The starting design is an 86-residue minibinder of three helices, and its target is GlcNAc-PI de-N-acetylase. Every structure and every effect on binding described here is computed, with none measured.

Target sequence: MSYDKIMIVAHPDDEMIFGGAQLIQEKGWLVICVTNGNNKLRRKEFQKVMKKVQAEFEMWEYEDKWDGDFDQLRLKADIAEVLARKPIAKVVTHNLKGEYGHTQHIAISKIVHELVDRNIYVFETSKKKLDKKILTKKELLLECYESQDIEDLERYICYEIIKRVR

Starting design: QAMSKLKKAAEKIKEKLQAAVKQSGGSEKLKNLRQSSQRKVFRYLFEAKESGSEAAVESALKKLKKLLKKVEKAIAKIAKEEKAKQ

This is the structural model for those sequences.
């Protein structure tokens, strides 16, 4: 399968909340979801969304923990392997603040910043609302995540942008 | 002082959810509730830290107290539903 862009996120729904407009507007994505690959319900939801946006995907089985870090050496090696498979035009991931301080978002962000020299982009929010047609598609896709409460995330959903770091 | 209350409220929510997941033997519904609630806790703490104002800290504390009540209700509902299926 052909892809030239990679999006790396911690949890199923992060890719749509923070980067759904990117997945809708362009093809050629590989989406890596680091956690919950062994959670049948969350895996089914993620796979449904990936099929609808026609993205390649992998869902890994790192633990979604409140306390504690990832096995950071192993995670860095796994991310490095994905990045080394072929030339990539754009890598998109969590910002260094983890959007709202989420420790697993920050951990992934730091690893990707260490591994990627250029064409790294991070999720941010803008002052301008997404185009109505794109936002409507994004909101319909978010409905696939029935297991998750996305209440009070309108800032990230409606005002999505990616910003180039280097 | 107000930040101490905020951290205590966040910790209480975490403790309730961790205990509920453990007592259930790893209920998938309770794990999903924990993940959604954790996101709200992180966000409310972040909002207070970014602003630094007393008003922002009080707003975040109010949201965490409301979230705690919602979490307690959801835990009880999920536990009742899962016991009924046994």
């Amino acid at each position: 399968m052909s892809y030239d862009k990679i999006m790396i996120v911690a949890h199923p729904d992060d890719e749509m909340i923070f980067g759904g407009a990117q997945l809708i507007q362009e093809k050629g994505w590989l989406v890596i979801c680091v956690t919950n690959g062994n959670n049948k319900l969350r895996r089914k939801e993620f796979q449904k969304v990936m099929k609808k946006v026609q993205a390649e995907f992998e869902m890994w089985e790192y633990e979604d923990k409140w306390d504690g870090d990832f096995d950071q050496l192993r995670l860095k090696a796994d991310i490095a392997e994905v990045l080394a498979r072929k030339p990539i035009a754009k890598v998109v991931t969590h910002n260094l603040k983890g959007e709202y301080g989420h420790t697993q978002h920050i951990a992934i962000s730091k690893i990707v910043h260490e591994l990627v020299d250029r064409n790294i982009y991070v999720f941010e929010t803008s002052k301008k609302k997404l185009d109505k047609k794109i936002l409507t598609k994004k909101e319909l896709l978010l409905e696939c995540y029935e297991s998750q409460d996305i209440e009070d995330l309108e800032r990230y959903i409606c005002y999505e942008i990616i910003k180039r770091v280097r | 002082q107000a930040m101490s209350k905020l951290k205590k409220a966040a910790e209480k929510i975490k403790e309730k959810l961790q205990a509920a997941v453990k007592q259930s033997g790893g209920s998938e519904k309770l794990k999903n509730l924990r993940q959604s609630s954790q996101r709200k806790v992180f966000r409310y703490l972040f909002e207070a830290k970014e602003s630094g104002s007393e008003a922002a800290v009080e707003s975040a504390l109010k949201k965490l107290k409301k979230l705690l009540k919602k979490v307690e209700k959801a835990i009880a509902k999920i536990a009742k539903e899962e016991k009924a299926k046994q």

The binder sits mainly on its second helix. There, Arg34, Gln38 and Val41 gather around the target's Trp66, joined by Lys14 and Leu17 from the first helix. The binder's Phe42 lies along the target stretch from Tyr100 to Thr103, while its Arg39 and Lys40 form salt bridges with acidic target loops.

## Position 35: glutamine to glutamate

Might the Q35E mutant be expected to bind more poorly than the starting design?

No; it should bind better, and it becomes the running best. On the second helix, Gln35 hydrogen-bonds to the target's Asn36, Arg42 and Asp64. Glutamate keeps the bond to Asn36, forms a salt bridge with Arg42 and rests against target His11 and Asp64. The binder's Arg34 also gains a hydrogen bond to the Asp64 backbone. The new charge pair probably outweighs repulsion from the target's nearby Asp13 and Asp64.

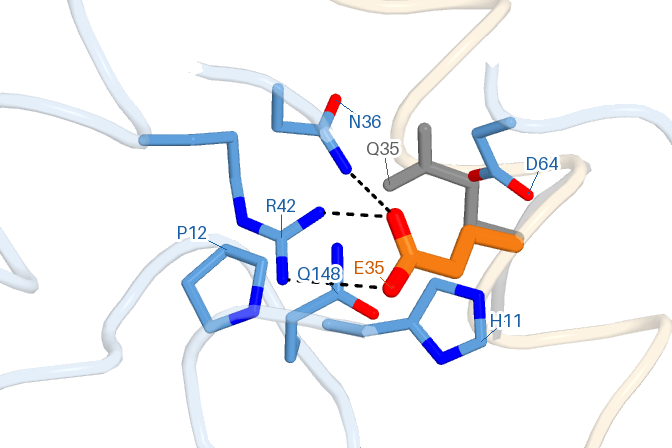
Q35E, with the old side chain in gray, the new one in orange and target residues including His11, Asn36, Arg42 and Asp64 in blue. These views use one predicted model apiece and draw its polar contacts as dashes; the text counts only contacts that most of the models share.

## Position 30: leucine to methionine

Could L30M cost the binder some of its predicted grip?

No, the modelled grip stays as before, and Leu30 is kept. Although this position is on the second helix, neither hydrophobic side chain makes lasting contact with the target.

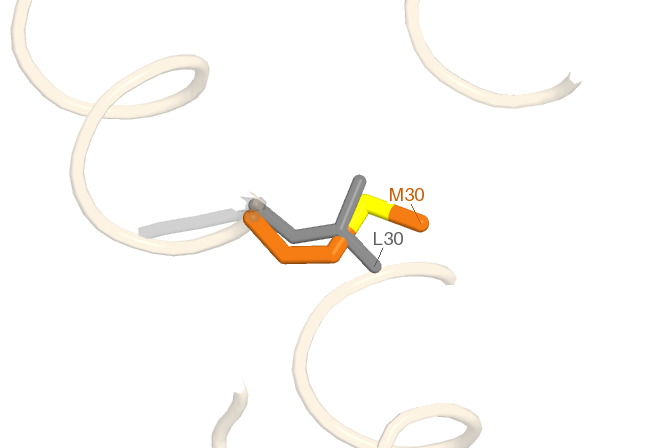
L30M, with no target residue near enough to draw.

## Position 42: phenylalanine to leucine

Could you tell me whether the F42L mutant loses or gains predicted affinity relative to the running best?

Neither gain nor loss is predicted, so Phe42 stays. Its ring lies against the target's Tyr100, Gly101, His102 and Thr103, of which leucine retains Tyr100 and His102. The binder's Gln38 now meets His102 too, while its Ser36 loses a hydrogen bond to the backbone of target Asp149. A smaller hydrophobic group appears to be enough here.

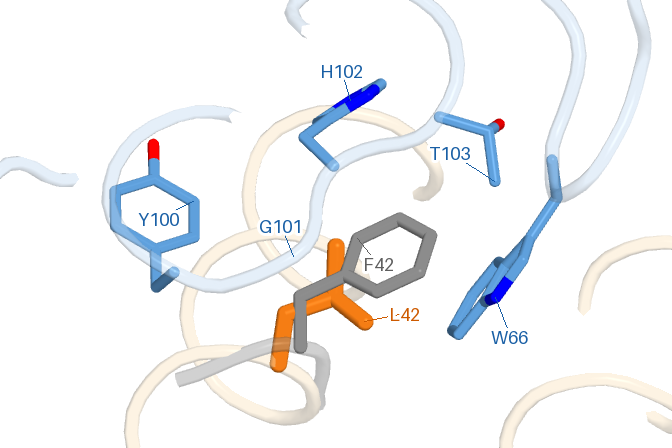
F42L beside target Trp66 and the stretch from Tyr100 to Thr103.

## Position 40: lysine to glutamate

Might the K40E mutant be expected to bind more poorly?

No; binding should be similar, and the running best stands. The binder's Lys40 has a salt bridge to target Asp149, whereas glutamate puts negative charge beside target Asp149 and Asp152. The binder's Ser36, Arg39 and Arg43 also lose hydrogen bonds to that loop's backbone. Lys70, on the binder's third helix, takes up a salt bridge with Asp149, which may partly compensate.

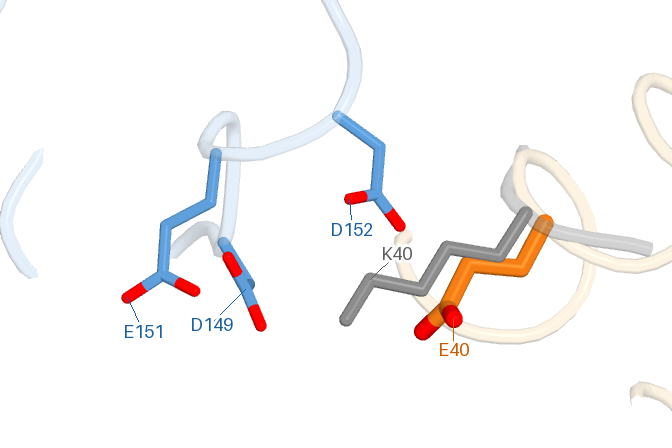
K40E beside target Asp149, Glu151 and Asp152.

## Position 42: phenylalanine to asparagine

Could F42N cost the binder some of its modelled hold on the target?

Yes, the hold is predicted to loosen, and the substitution is dropped. Of the ring's target partners, asparagine keeps only His102, and the binder's Ser36 and Arg39 lose their hydrogen bonds to the backbone of target Asp149. Since leucine still reaches target Tyr100 and is tolerated, the likely problem is that a small polar amide gives that ring no hydrophobic cover.

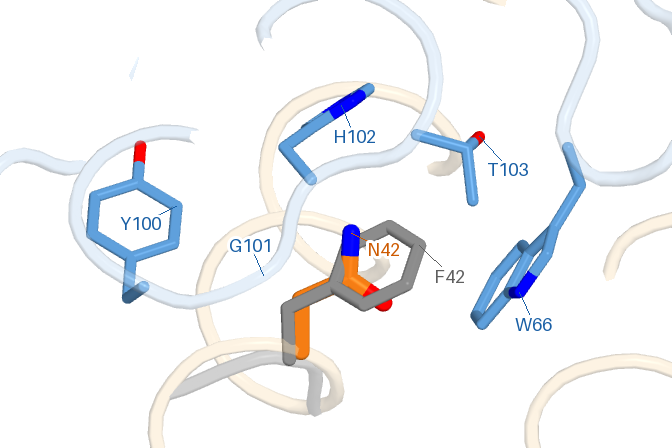
F42N with target Trp66, Tyr100, Gly101, His102 and Thr103.

## Position 46: phenylalanine to tyrosine

Does the F46Y mutant lose or gain computed affinity against the running best?

Computed affinity is about level, and Phe46 remains. Either ring reaches from the second helix to the target's Tyr100, and the added hydroxyl finds no steady partner.

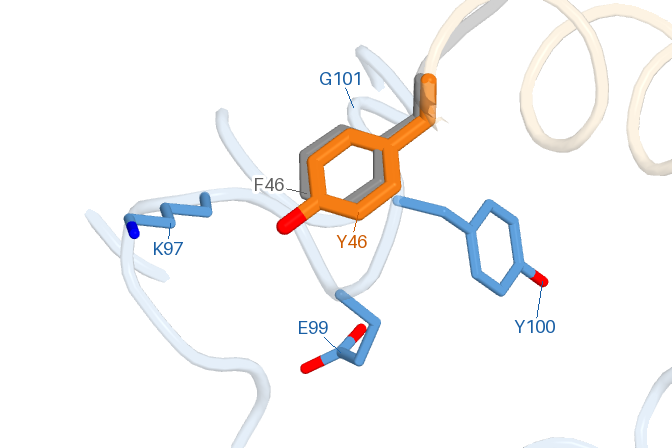
F46Y near target Lys97, Glu99, Tyr100 and Gly101.

## Position 13: isoleucine to valine

Should we expect poorer binding from the I13V mutant?

No; similar binding is expected, so Ile13 stays. On the first helix, both side chains only graze the target's Trp66. The binder's Lys40 stops packing against target Asp149, at no evident cost.

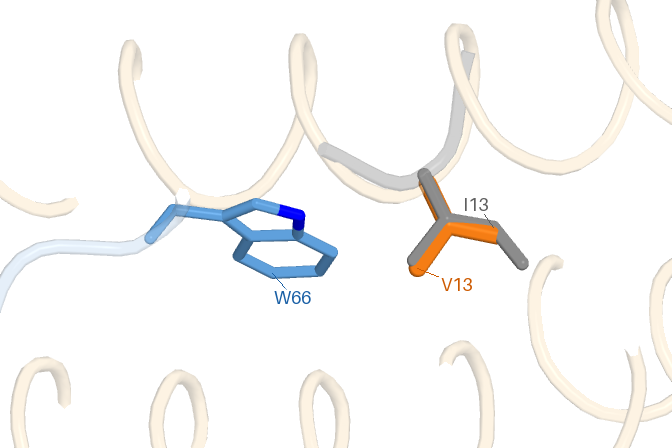
I13V near target Trp66.

## Position 14: lysine to glycine

Could K14G take away some of the binder's predicted grip?

No, the predicted grip is much the same, and the running best keeps Lys14. Glycine gives up the salt bridge to target Asp67 and nearly all contact with target Trp66, and the binder's Ser36 loses its hydrogen bond to the target backbone. The binder's Gln18 settles against Trp66, perhaps standing in for the lysine.

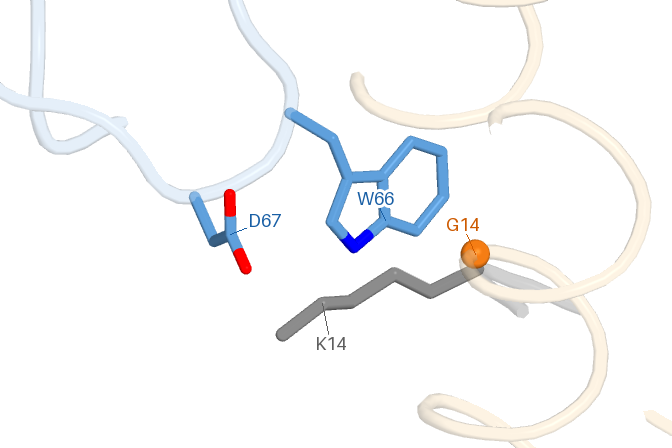
K14G beside target Trp66 and Asp67.

## Position 43: arginine to leucine

Would you tell me whether the R43L mutant is predicted to lose or gain affinity?

It gains predicted affinity and becomes the running best, carrying Q35E with it. On the second helix, Arg43 leans on the target's Tyr100 and Asp152 and hydrogen-bonds to the Asp152 backbone. Leucine forgoes that bond but touches both residues, and the binder's Tyr44 now rests against Asp152 as well. A compact, helix-friendly hydrophobic side chain may fit beside the Tyr100 ring more readily than a long, flexible, charged one.

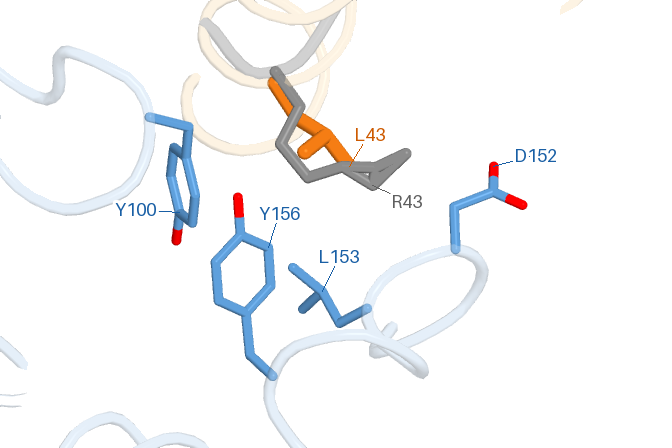
R43L among target Tyr100, Asp152, Leu153 and Tyr156.

## Position 37: serine to alanine

Might the S37A mutant be expected to bind less well than the new running best?

No; it should bind about as well, and Ser37 is retained. With or without its hydroxyl, this second-helix residue scarcely reaches the target's Trp66.

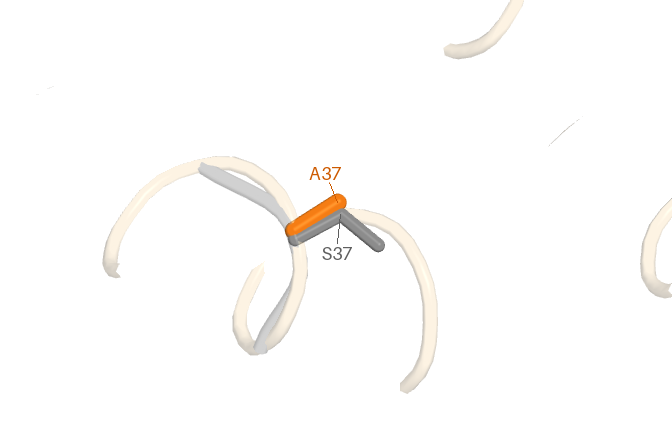
S37A, with no target residue close enough to be shown.

## Position 35: glutamate to threonine

Could E35T cost the binder some of its computed grip?

Yes, the computed grip loosens, so Glu35 stays. Threonine hydrogen-bonds to target Asp64 but gives up the salt bridge to target Arg42, along with the contacts to Asn36 and His11. The binder's Phe42 also slips off target Gly101. The short, neutral side chain seems unable to reach glutamate's partners.

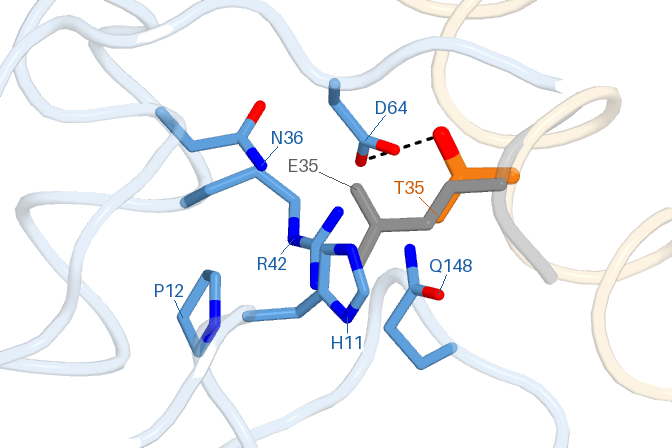
E35T facing target His11, Asn36, Arg42 and Asp64.

## Position 23: glutamine to glutamate

Is the Q23E mutant predicted to lose or gain affinity relative to the running best?

The prediction shows neither, and the substitution is set aside. This first-helix position has no lasting target contact in either form, so the added charge presumably has little to act on.

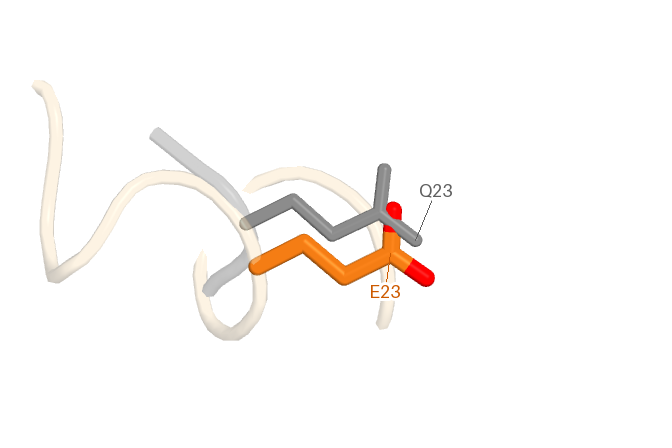
Q23E, with no target residue within drawing range.

## Position 35: glutamate to leucine

Might the E35L mutant be expected to bind the target more poorly?

Yes, poorer binding is expected, and Glu35 is again kept. Leucine still fits against the target's His11 and Asp64, but cannot hydrogen-bond to its Asn36 or pair with its Arg42. The binder's Glu28 also loses a hydrogen bond to the backbone of target Lys40. Taken with glutamine and threonine, this suggests that the site rewards reach and negative charge together.

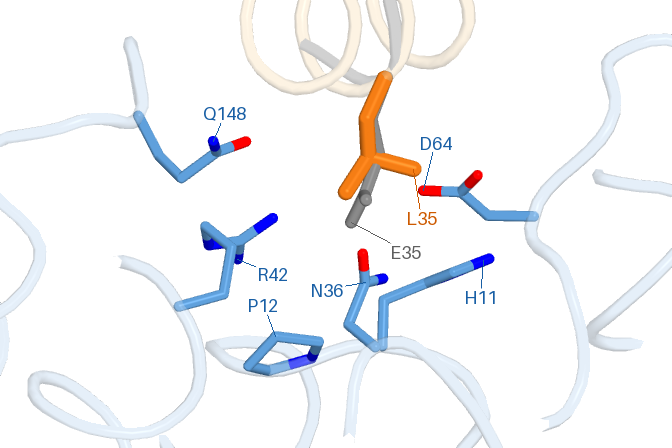
E35L among target His11, Asn36, Arg42 and Asp64.

## Position 11: glutamate to glutamine

Could E11Q weaken the binder's modelled hold?

No, the modelled hold stays as before, as does the running best. The substitution removes a charge from the first helix at a spot where neither residue steadily engages the target.

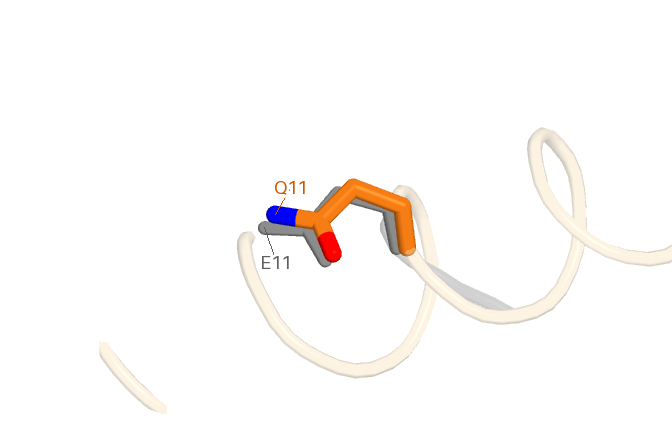
E11Q, with no target residue near enough to appear.

## Position 40: lysine to leucine

Could you say whether the K40L mutant loses or gains predicted affinity?

Predicted affinity holds about even, and the binder keeps Lys40. In the running best, this lysine forms salt bridges with target Asp149 and Glu151, which leucine merely brushes. The binder's Ser36 gains contact with target Gln148. As glutamate is also tolerated here, the bridges probably add little, perhaps because water competes for the charges.

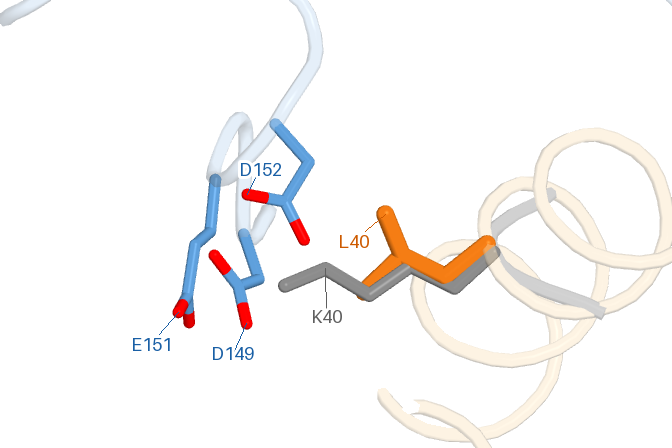
K40L near target Asp149, Glu151 and Asp152.

## Position 32: asparagine to glutamine

Would the N32Q mutant be expected to bind more poorly?

Yes, it should bind more poorly, so Asn32 remains. From the second helix, asparagine hydrogen-bonds to target Asn39, rests against target Arg42 and bonds through its own backbone to target Gln148. Glutamine trades these for a hydrogen bond to the backbone of target Ser147. The binder's Glu28 also parts from target Asn39 and Lys40, and its Glu35 from target His11. The extra methylene apparently misplaces the amide and unsettles its neighbors.

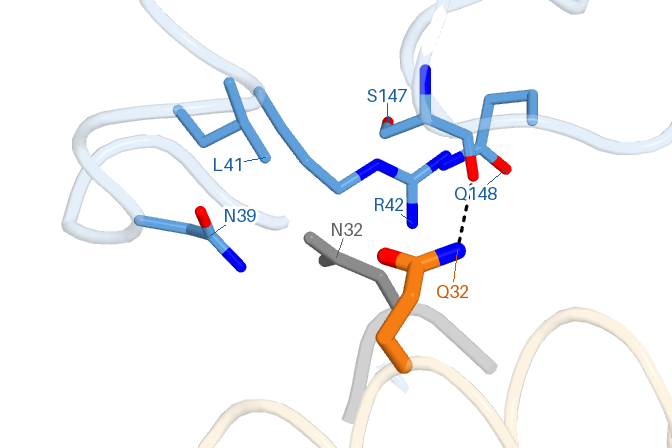
N32Q among target Asn39, Arg42, Ser147 and Gln148.

## Position 46: tyrosine alongside Leu43

Could F46Y cost the binder some predicted grip now that R43L is in place?

No, the predicted grip again stays about the same, and Phe46 is kept. Both rings still lie against target Tyr100, with no new contact from the hydroxyl.

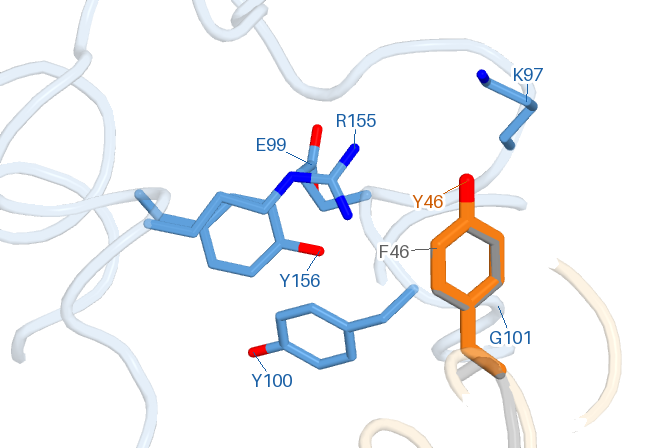
F46Y with target Lys97, Tyr100, Arg155 and Tyr156.

## What the target asks of a binder

The best design overall carries Q35E and R43L and is predicted to bind far better than the start, with a confidently modelled interface.

Final design: QAMSKLKKAAEKIKEKLQAAVKQSGGSEKLKNLRESSQRKVFLYLFEAKESGSEAAVESALKKLKKLLKKVEKAIAKIAKEEKAKQ

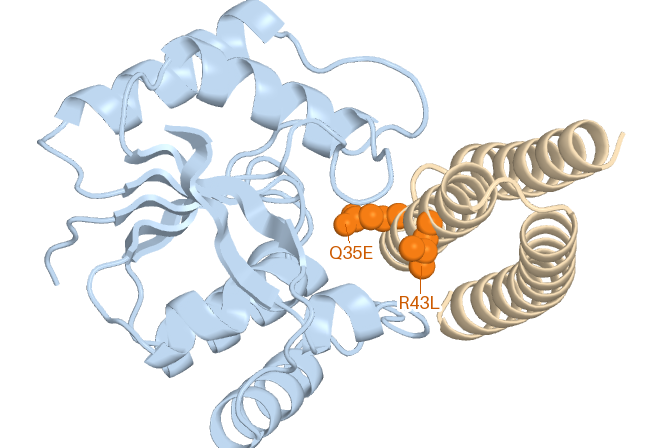
The final complex, with the target in pale blue, the binder in pale orange and the Q35E and R43L side chains as orange spheres.

The predictions favor a second helix that presents a closely fitted polar patch followed by a hydrophobic one. In the polar patch, they prefer glutamate at binder position 35, reaching the target's Asn36 and Arg42, and asparagine at 32, bonding to its Asn39. Around target Tyr100, they favor phenylalanine or leucine at binder position 42 and leucine over arginine at 43, with phenylalanine and tyrosine serving equally at 46.

The binder's Leu17, Arg34, Gln38 and Val41 surround target Trp66, and its Arg39 pairs with target Asp13, but no mutant tests their importance. The salt bridges from binder Lys14 and Lys40 can each be given up with little predicted effect, and substitutions at positions with little or no target contact make little difference. The predictions argue against a short or uncharged residue at 35, a longer amide at 32 and a small polar residue at 42.